# Mutations in an antibody Fv modelled against a DUF86 protein

Target, a bacterial DUF86 domain-containing protein: MSERKDSEFVEDVREAIRRISVYTERMNYDAFLADIKTQDAVTRNLEIIGEAVKNLSPELRQLHPDVPWRSMAGVRDRLIHDYFGVNLDIIWEIISNELPKLVEPLERILEEARAE

Starting Fv: VH: EVQLLESGGGLVQPGGSLRLSCAASGFIIRDFEMSWVRQAPGKGLEWVSSIAGRRDDTYYADSVKGRFTISRDNSKNTLYLQMNSLRAEDTAVYYCARIGIGTPDPEDRDDVWGQGTTVTVSS VL: QAVLTQPASLSASPGASASLTCTLRSGFNIDVFFLYWYQQKPGSPPQYLLRYFLFSDKQQGSGVPSRFSGSKDASANAGILLISGLQSEDEADYYCMILDNYDWVFGGGTKLTVL

Backbone model:
Amino acid sequence: MSERKDSEFVEDVREAIRRISVYTERMNYDAFLADIKTQDAVTRNLEIIGEAVKNLSPELRQLHPDVPWRSMAGVRDRLIHDYFGVNLDIIWEIISNELPKLVEPLERILEEARAE
Amino acid sequence: EVQLLESGGGLVQPGGSLRLSCAASGFIIRDFEMSWVRQAPGKGLEWVSSIAGRRDDTYYADSVKGRFTISRDNSKNTLYLQMNSLRAEDTAVYYCARIGIGTPDPEDRDDVWGQGTTVTVSS
Amino acid sequence: QAVLTQPASLSASPGASASLTCTLRSGFNIDVFFLYWYQQKPGSPPQYLLRYFLFSDKQQGSGVPSRFSGSKDASANAGILLISGLQSEDEADYYCMILDNYDWVFGGGTKLTVL
């Protein structure tokens, strides 16, 4: 009867970004390249992000066209497709430069959901 | 201040060999993915080869696999391309490039290209 | 094999906008690649303009005017370079590129003429 709400999936994305930040907060690039455990944890959370975005309603995505929903969903497909040769330079660029920019738009969406 | 300067181009006969160099200044070459890209006269850009930043992994376009070898000498801050078994279709301007992805310093996110060195393969 | 296709030429008037397309072969999804754009003037090396994955306006090269912007059109499976307020110095060849894991895949280039 009940289905998960869009806000719950957006919360999943926010939490995954937060976890990635915590896992890497005192790491430079060299440390990341040497730390297979952290690489696996980051990869898992990128998969969570992509899956959560794929479950969002078209209506939510249309209300927030400034958020790059399609590219966020594609991160998961990229990771699955590249199983034998994940480019860690691409992963590091995504987590260090791209994902942090999503925090504010996602918080805005969650604040709007709470005000309803 | 960040610069790449290619050298070692010239005229060579088919089947011959040539070694290109790319001297880097203003950054540490070991920290970045470094690439060779070529452009035949009147044609578009074609990727040739890359070497990973912080690692020795190397990658090649199918058209050059088995004939070309990319390498770097971190003590000289210099990238190399060893070209063997040269063919007429290898005639091009060869550019050295630094790609600004996966870098240790966020301020180094620009791609940087050298001025190029010309290789002519002709009998 | 990932293949990028660009129109060979495009003409536009000074002050107008130009929309340069870079179409990725079907079977590949443009949304999962970093998309790069380069400008090349005759006799010069390529110059980096911008790259786009999640946020195009945050990855412009140093000294690149804000009138250059990038986007993706998922319905066309294409990257787009938009140049607004065209100036005569914008006349050049423009190349798109995707980074396919470790491989660079270039488009064939578009010659932009400003008349």

Binder residues carry the prefix H: (heavy) or L: (light), and unprefixed residues belong to the target. Numbering is sequential along each chain. Structures and outcomes alike were computed, so each verdict came from a modelled interface rather than an assay.

The site was largely helical. The heavy chain faced Y29, L33 and the acidic D30, D89 and E93. The light chain covered the basic R70 and R78, a loop around N87, and hydrophobic residues near E98, including P68, V75, I94 and L102. Each step was built on and compared with the current lead, initially the starting Fv.

## Step 1: H:R54Y + L:F34S + L:F55L

The effect of these mutations was to reduce predicted binding sharply. H:R54 had formed a salt bridge with D30, L:F34 had rested on I90, E93 and I94, and L:F55 on P68, K101 and L102. The variant could not be placed reliably on the target. Losing a charge pair and aromatic surface may explain this, but no mutation was isolated.

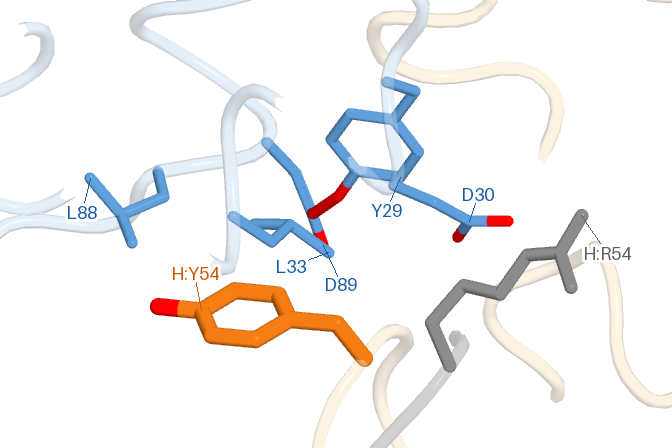
H:R54Y overlaid on the earlier pose near Y29, D30 and L33, with the old side chain gray, the new one orange and target residues blue. These views use one predicted model apiece and draw its polar contacts as dashes; the text counts only contacts that most of the models share.

## Step 2: H:G100P + H:P104A + L:L99H

Against the target, this form was predicted to perform on a par with the current lead, and it was not kept. H:P100 lost a marginal contact with E93, H:A104 no longer reached Y29, and L:H99 left I90 and only grazed R78. Elsewhere, L:F55 gained a backbone hydrogen bond to E98. The lost contacts appeared dispensable or offset.

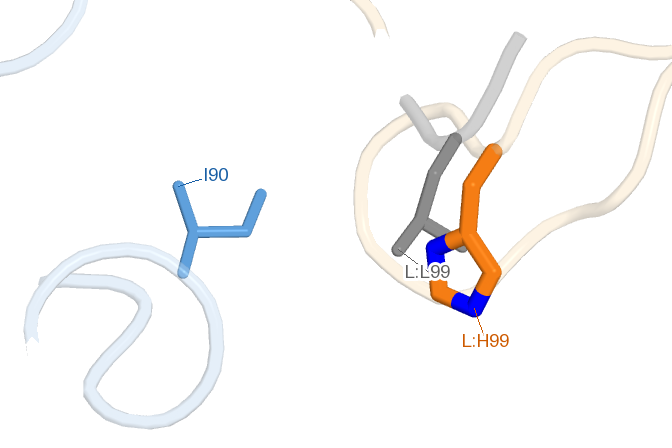
L:L99H beside I90.

## Step 3: H:R109D

The Fv carrying H:R109D fell far short of the current lead in modelled binding. This CDR-H3 arginine had paired with E93 and lain against N97, whereas the variant gave no dependable complex. Aspartate probably replaced attraction to E93 with repulsion.

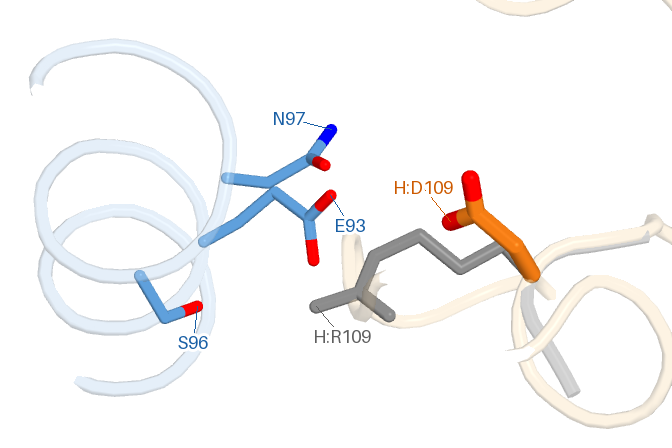
H:R109D overlaid on the earlier pose near E93, S96 and N97.

## Step 4: L:D100P

With L:D100P, the Fv was expected to bind less avidly. The aspartate had only brushed R78, and the variant's placement was uncertain, so contacts explained little. Proline may have distorted CDR-L3 or removed a useful negative charge near R78.

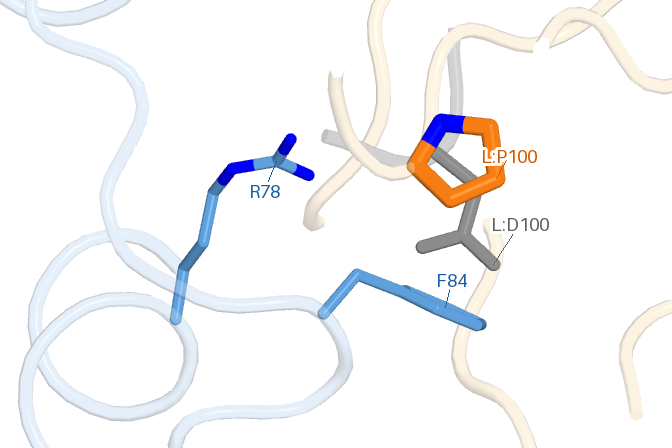
L:D100P near R78 and F84.

## Step 5: L:F53R

The L:F53R variant's predicted affinity decreased greatly. The CDR-L2 phenylalanine had sat against V75, I94 and E98, and no reliable binding mode emerged with arginine. Although E98 offered an opposite charge, this partly hydrophobic spot probably could not accommodate a long, charged side chain.

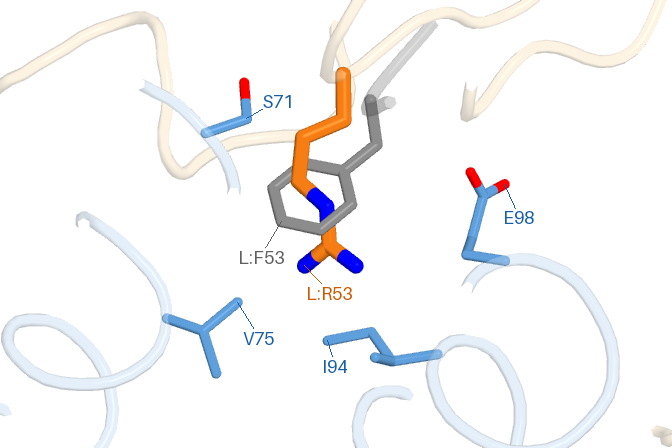
L:F53R overlaid on the earlier pose near V75, I94 and E98.

## Step 6: H:R109P

What H:R109P did was weaken predicted binding, leaving the complex poorly defined. Proline cannot form the salt bridge to E93, and it also constrains the backbone. The loss was smaller than with aspartate, consistent with removal of the charge costing less than its reversal.

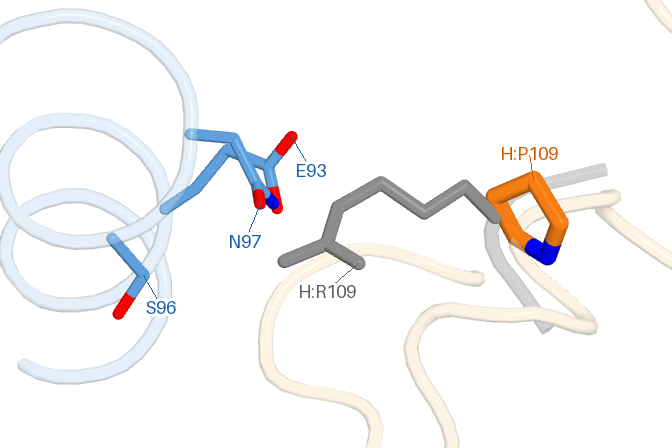
H:R109P near E93, S96 and N97.

## Step 7: L:F53G

The L:F53G form performed better in the predictions and became the current lead. Glycine gave up the ring's packing against V75 and I94 and kept only a glancing contact with E98. However, nearby L:F55 gained contact with S71 and a backbone hydrogen bond to E98, while H:R55 reached L33. Removing the ring may have let CDR-L2 settle more closely on the target.

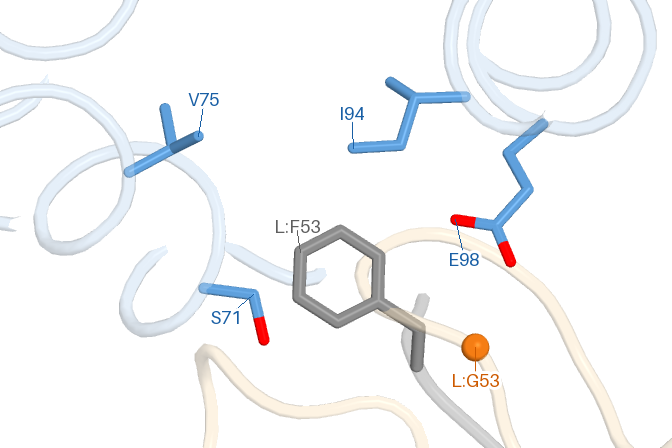
L:F53G among S71, V75, I94 and E98.

## Step 8: H:G53S + L:F33Y + L:S56T

This triple mutant outperformed the current lead in computed binding, and all three mutations were carried forward. H:S53 formed hydrogen bonds with D89, including through the backbone, where glycine had merely skimmed L33. L:Y33 lay against R78 as phenylalanine had. L:T56 packed against E98 and hydrogen-bonded to it, whereas serine had made no lasting contact. H:R30 also gained a salt bridge with D30. Pairing hydroxyls with carboxylates plausibly helped, although the individual contributions were not separated.

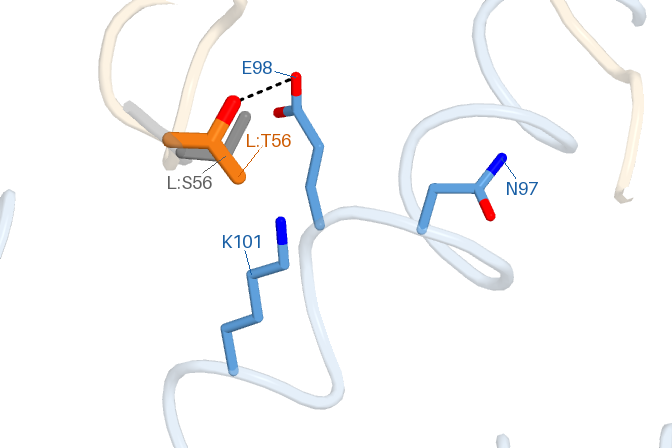
L:S56T near N97, E98 and K101.

## Step 9: L:G53D

With L:G53D, the Fv was predicted to bind less tightly, so glycine stayed. Aspartate pressed against E98 and brought negative charge close to both E93 and E98. L:F34 also lost contact with I94, and H:S53 lost its backbone hydrogen bond to D89. Charge repulsion was the likely cause.

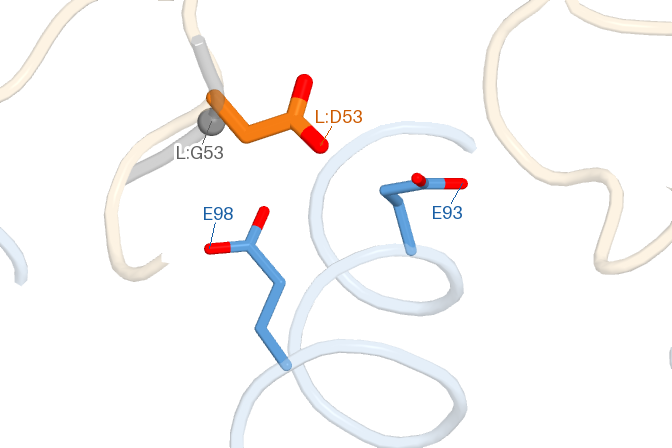
L:G53D beside E93 and E98.

## Step 10: H:E33I + H:I99N + L:F34Y

This variant's computed affinity increased, and it became the current lead. H:E33 had held a like charge near D89, whereas the neutral isoleucine packed against that residue. L:Y34 kept contact with E93, exchanged I94 for I90 and added a hydrogen bond to E98. Neither H:I99 nor H:N99 engaged the target consistently. Elsewhere, L:Y102 gained a hydrogen bond to D89, while L:R51 lost its salt bridge with E93. Relieved repulsion and new hydrogen bonds could both have contributed.

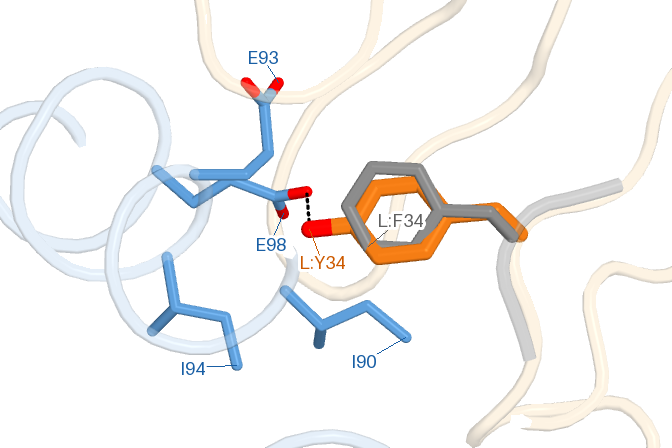
L:F34Y among I90, E93, I94 and E98.

## Step 11: H:D57N

H:D57N left predicted binding essentially as it was and was not retained. Neither side chain made a stable contact with the target, suggesting that removing an acid away from the contact surface offered little.

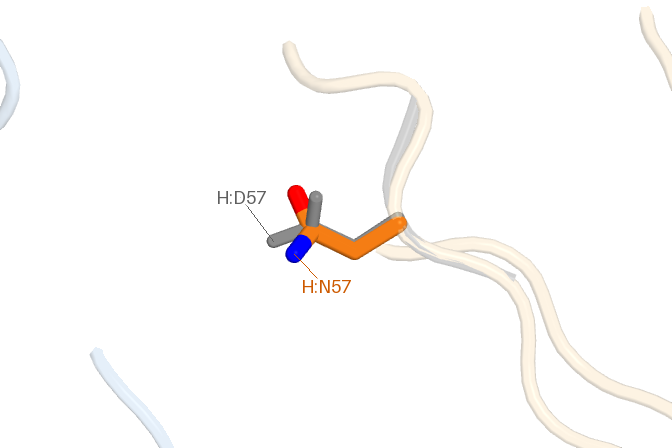
H:D57N, with no target residue close enough to be drawn.

## Step 12: H:I101L + H:P104S + L:G53A

In the model, this form performed about as well as the current lead, which stayed in place. H:L101 lay against E93 as isoleucine had, H:S104 grazed N97 where proline had made no regular contact, and L:A53 remained at the edge of E98. These modest changes seemed tolerated, at least together.

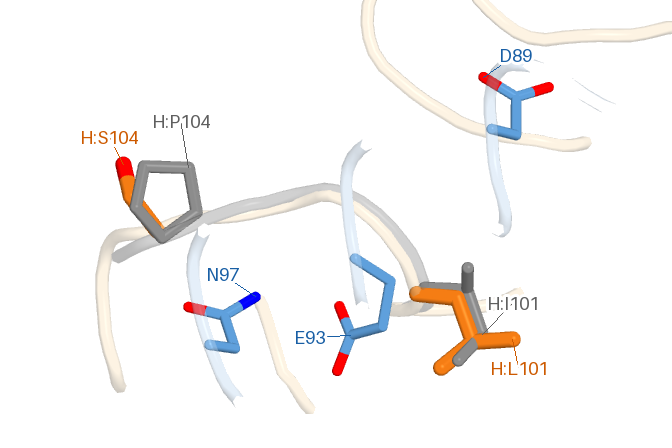
H:I101L and H:P104S near D89, E93 and N97.

## Step 13: L:G53A + L:F55W + L:Y102N

The Fv carrying these mutations underperformed the current lead in predicted binding. L:A53 leaned on E98, and L:W55 kept the phenylalanine's contacts while extending to L46, I49 and I94. L:N102, however, lost the tyrosine's packing and hydrogen bonds with N87 and D89, and scarcely reached G85 and V86. That loss may have outweighed the added hydrophobic contact, although crowding in CDR-L2 could not be excluded.

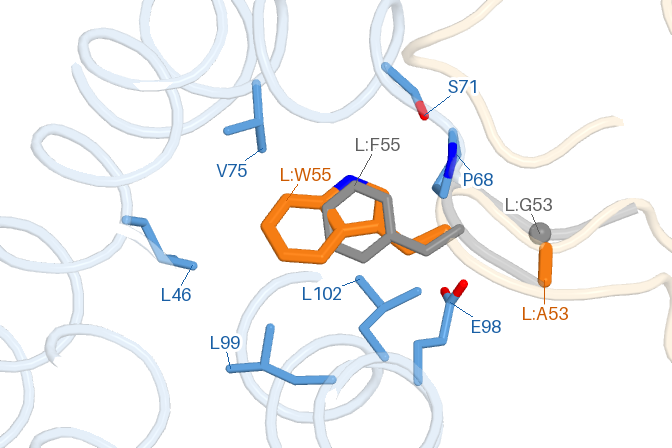
L:F55W and L:G53A near L46, P68, V75, E98 and L102.

## Step 14: H:R55Y + L:Y34F + L:T56V

With this combination, the Fv was expected to bind more weakly. H:Y55 kept contact with L33 but lost L88 and the salt bridge to D89. L:F34 and L:V56 each lacked a hydroxyl and lost contact with E98, retaining only E93 and K101, respectively. All three mutations removed polar partners of target acids, so none could be singled out.

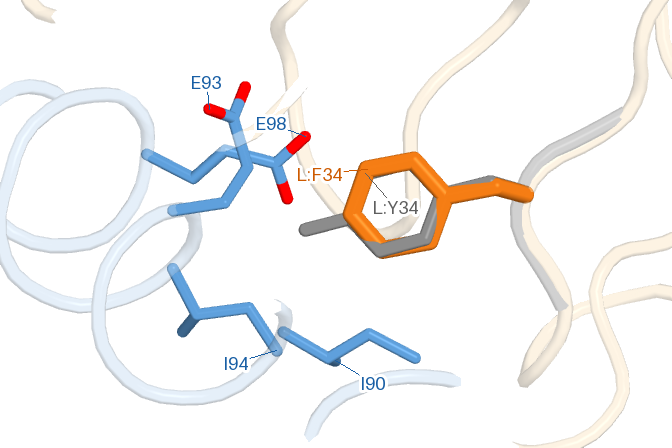
L:Y34F among I90, E93, I94 and E98.

## Step 15: H:R54N + L:F55K + L:N101Q

This variant's predicted affinity fell steeply, and no trustworthy complex was obtained. H:R54 had paired with D30, L:N101 had made a backbone hydrogen bond with N87, and L:F55 had nestled among P68, M72, V75, L99 and L102. Placing lysine in that hydrophobic pocket and losing the D30 charge pair were plausible causes, though neither was tested alone.

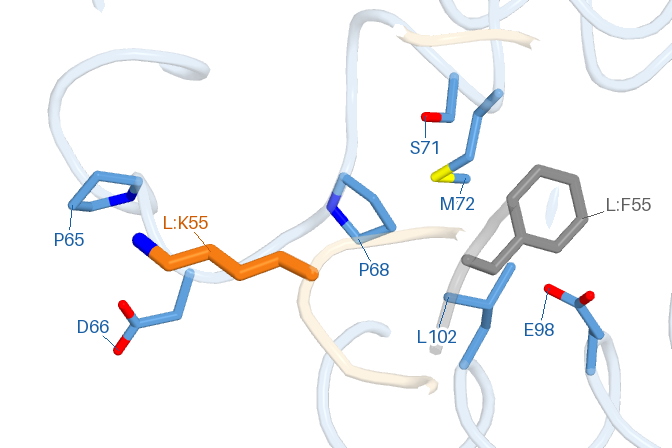
L:F55K overlaid on the earlier pose near P68, M72, E98 and L102.

## H:E33I + H:G53S + H:I99N + L:F33Y + L:F34Y + L:F53G + L:S56T

The best design combined the mutations of steps 7, 8 and 10. It was predicted to bind far better than the starting Fv, and its interface was modelled with confidence.

Final Fv: VH: EVQLLESGGGLVQPGGSLRLSCAASGFIIRDFIMSWVRQAPGKGLEWVSSIASRRDDTYYADSVKGRFTISRDNSKNTLYLQMNSLRAEDTAVYYCARNGIGTPDPEDRDDVWGQGTTVTVSS VL: QAVLTQPASLSASPGASASLTCTLRSGFNIDVYYLYWYQQKPGSPPQYLLRYGLFTDKQQGSGVPSRFSGSKDASANAGILLISGLQSEDEADYYCMILDNYDWVFGGGTKLTVL

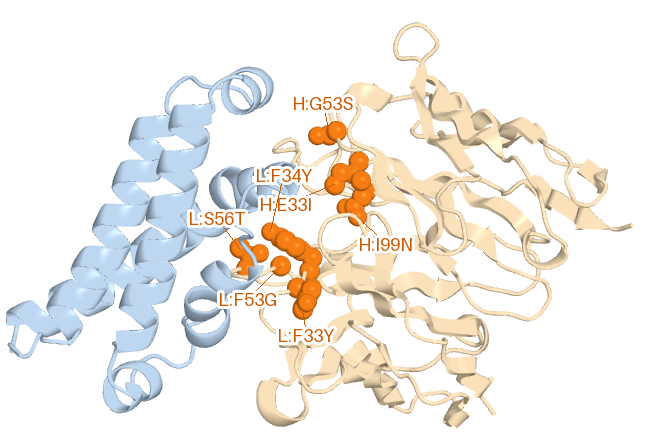
The whole final complex, with the target pale blue, the binder pale orange and side chains that differ from the start as orange spheres.

The predictions favored a binder that met the target's acids with positive charges and hydrogen bonds. H:R30 and H:R54 paired with D30, H:R55 with D89, and H:R109 with E93, the last supported by single mutations. Hydroxyl-bearing residues added to this network, with H:S53 and L:Y102 at D89 and L:Y34 and L:T56 at E98, although their evidence came from combined mutations. Acidic side chains suited the basic patch, where L:D31 met R70 and L:D100 met R78.

In CDR-L2, the favored arrangement was an aromatic L:F55 in the hydrophobic pocket with a very small, uncharged residue at L:53, preferably glycine. The predictions argued against either charge at L:53, loss of the arginine at H:109 and proline at L:100. Less directly, they also disfavored a charge at L:55 and an acid at H:33, where a neutral side chain could sit against D89.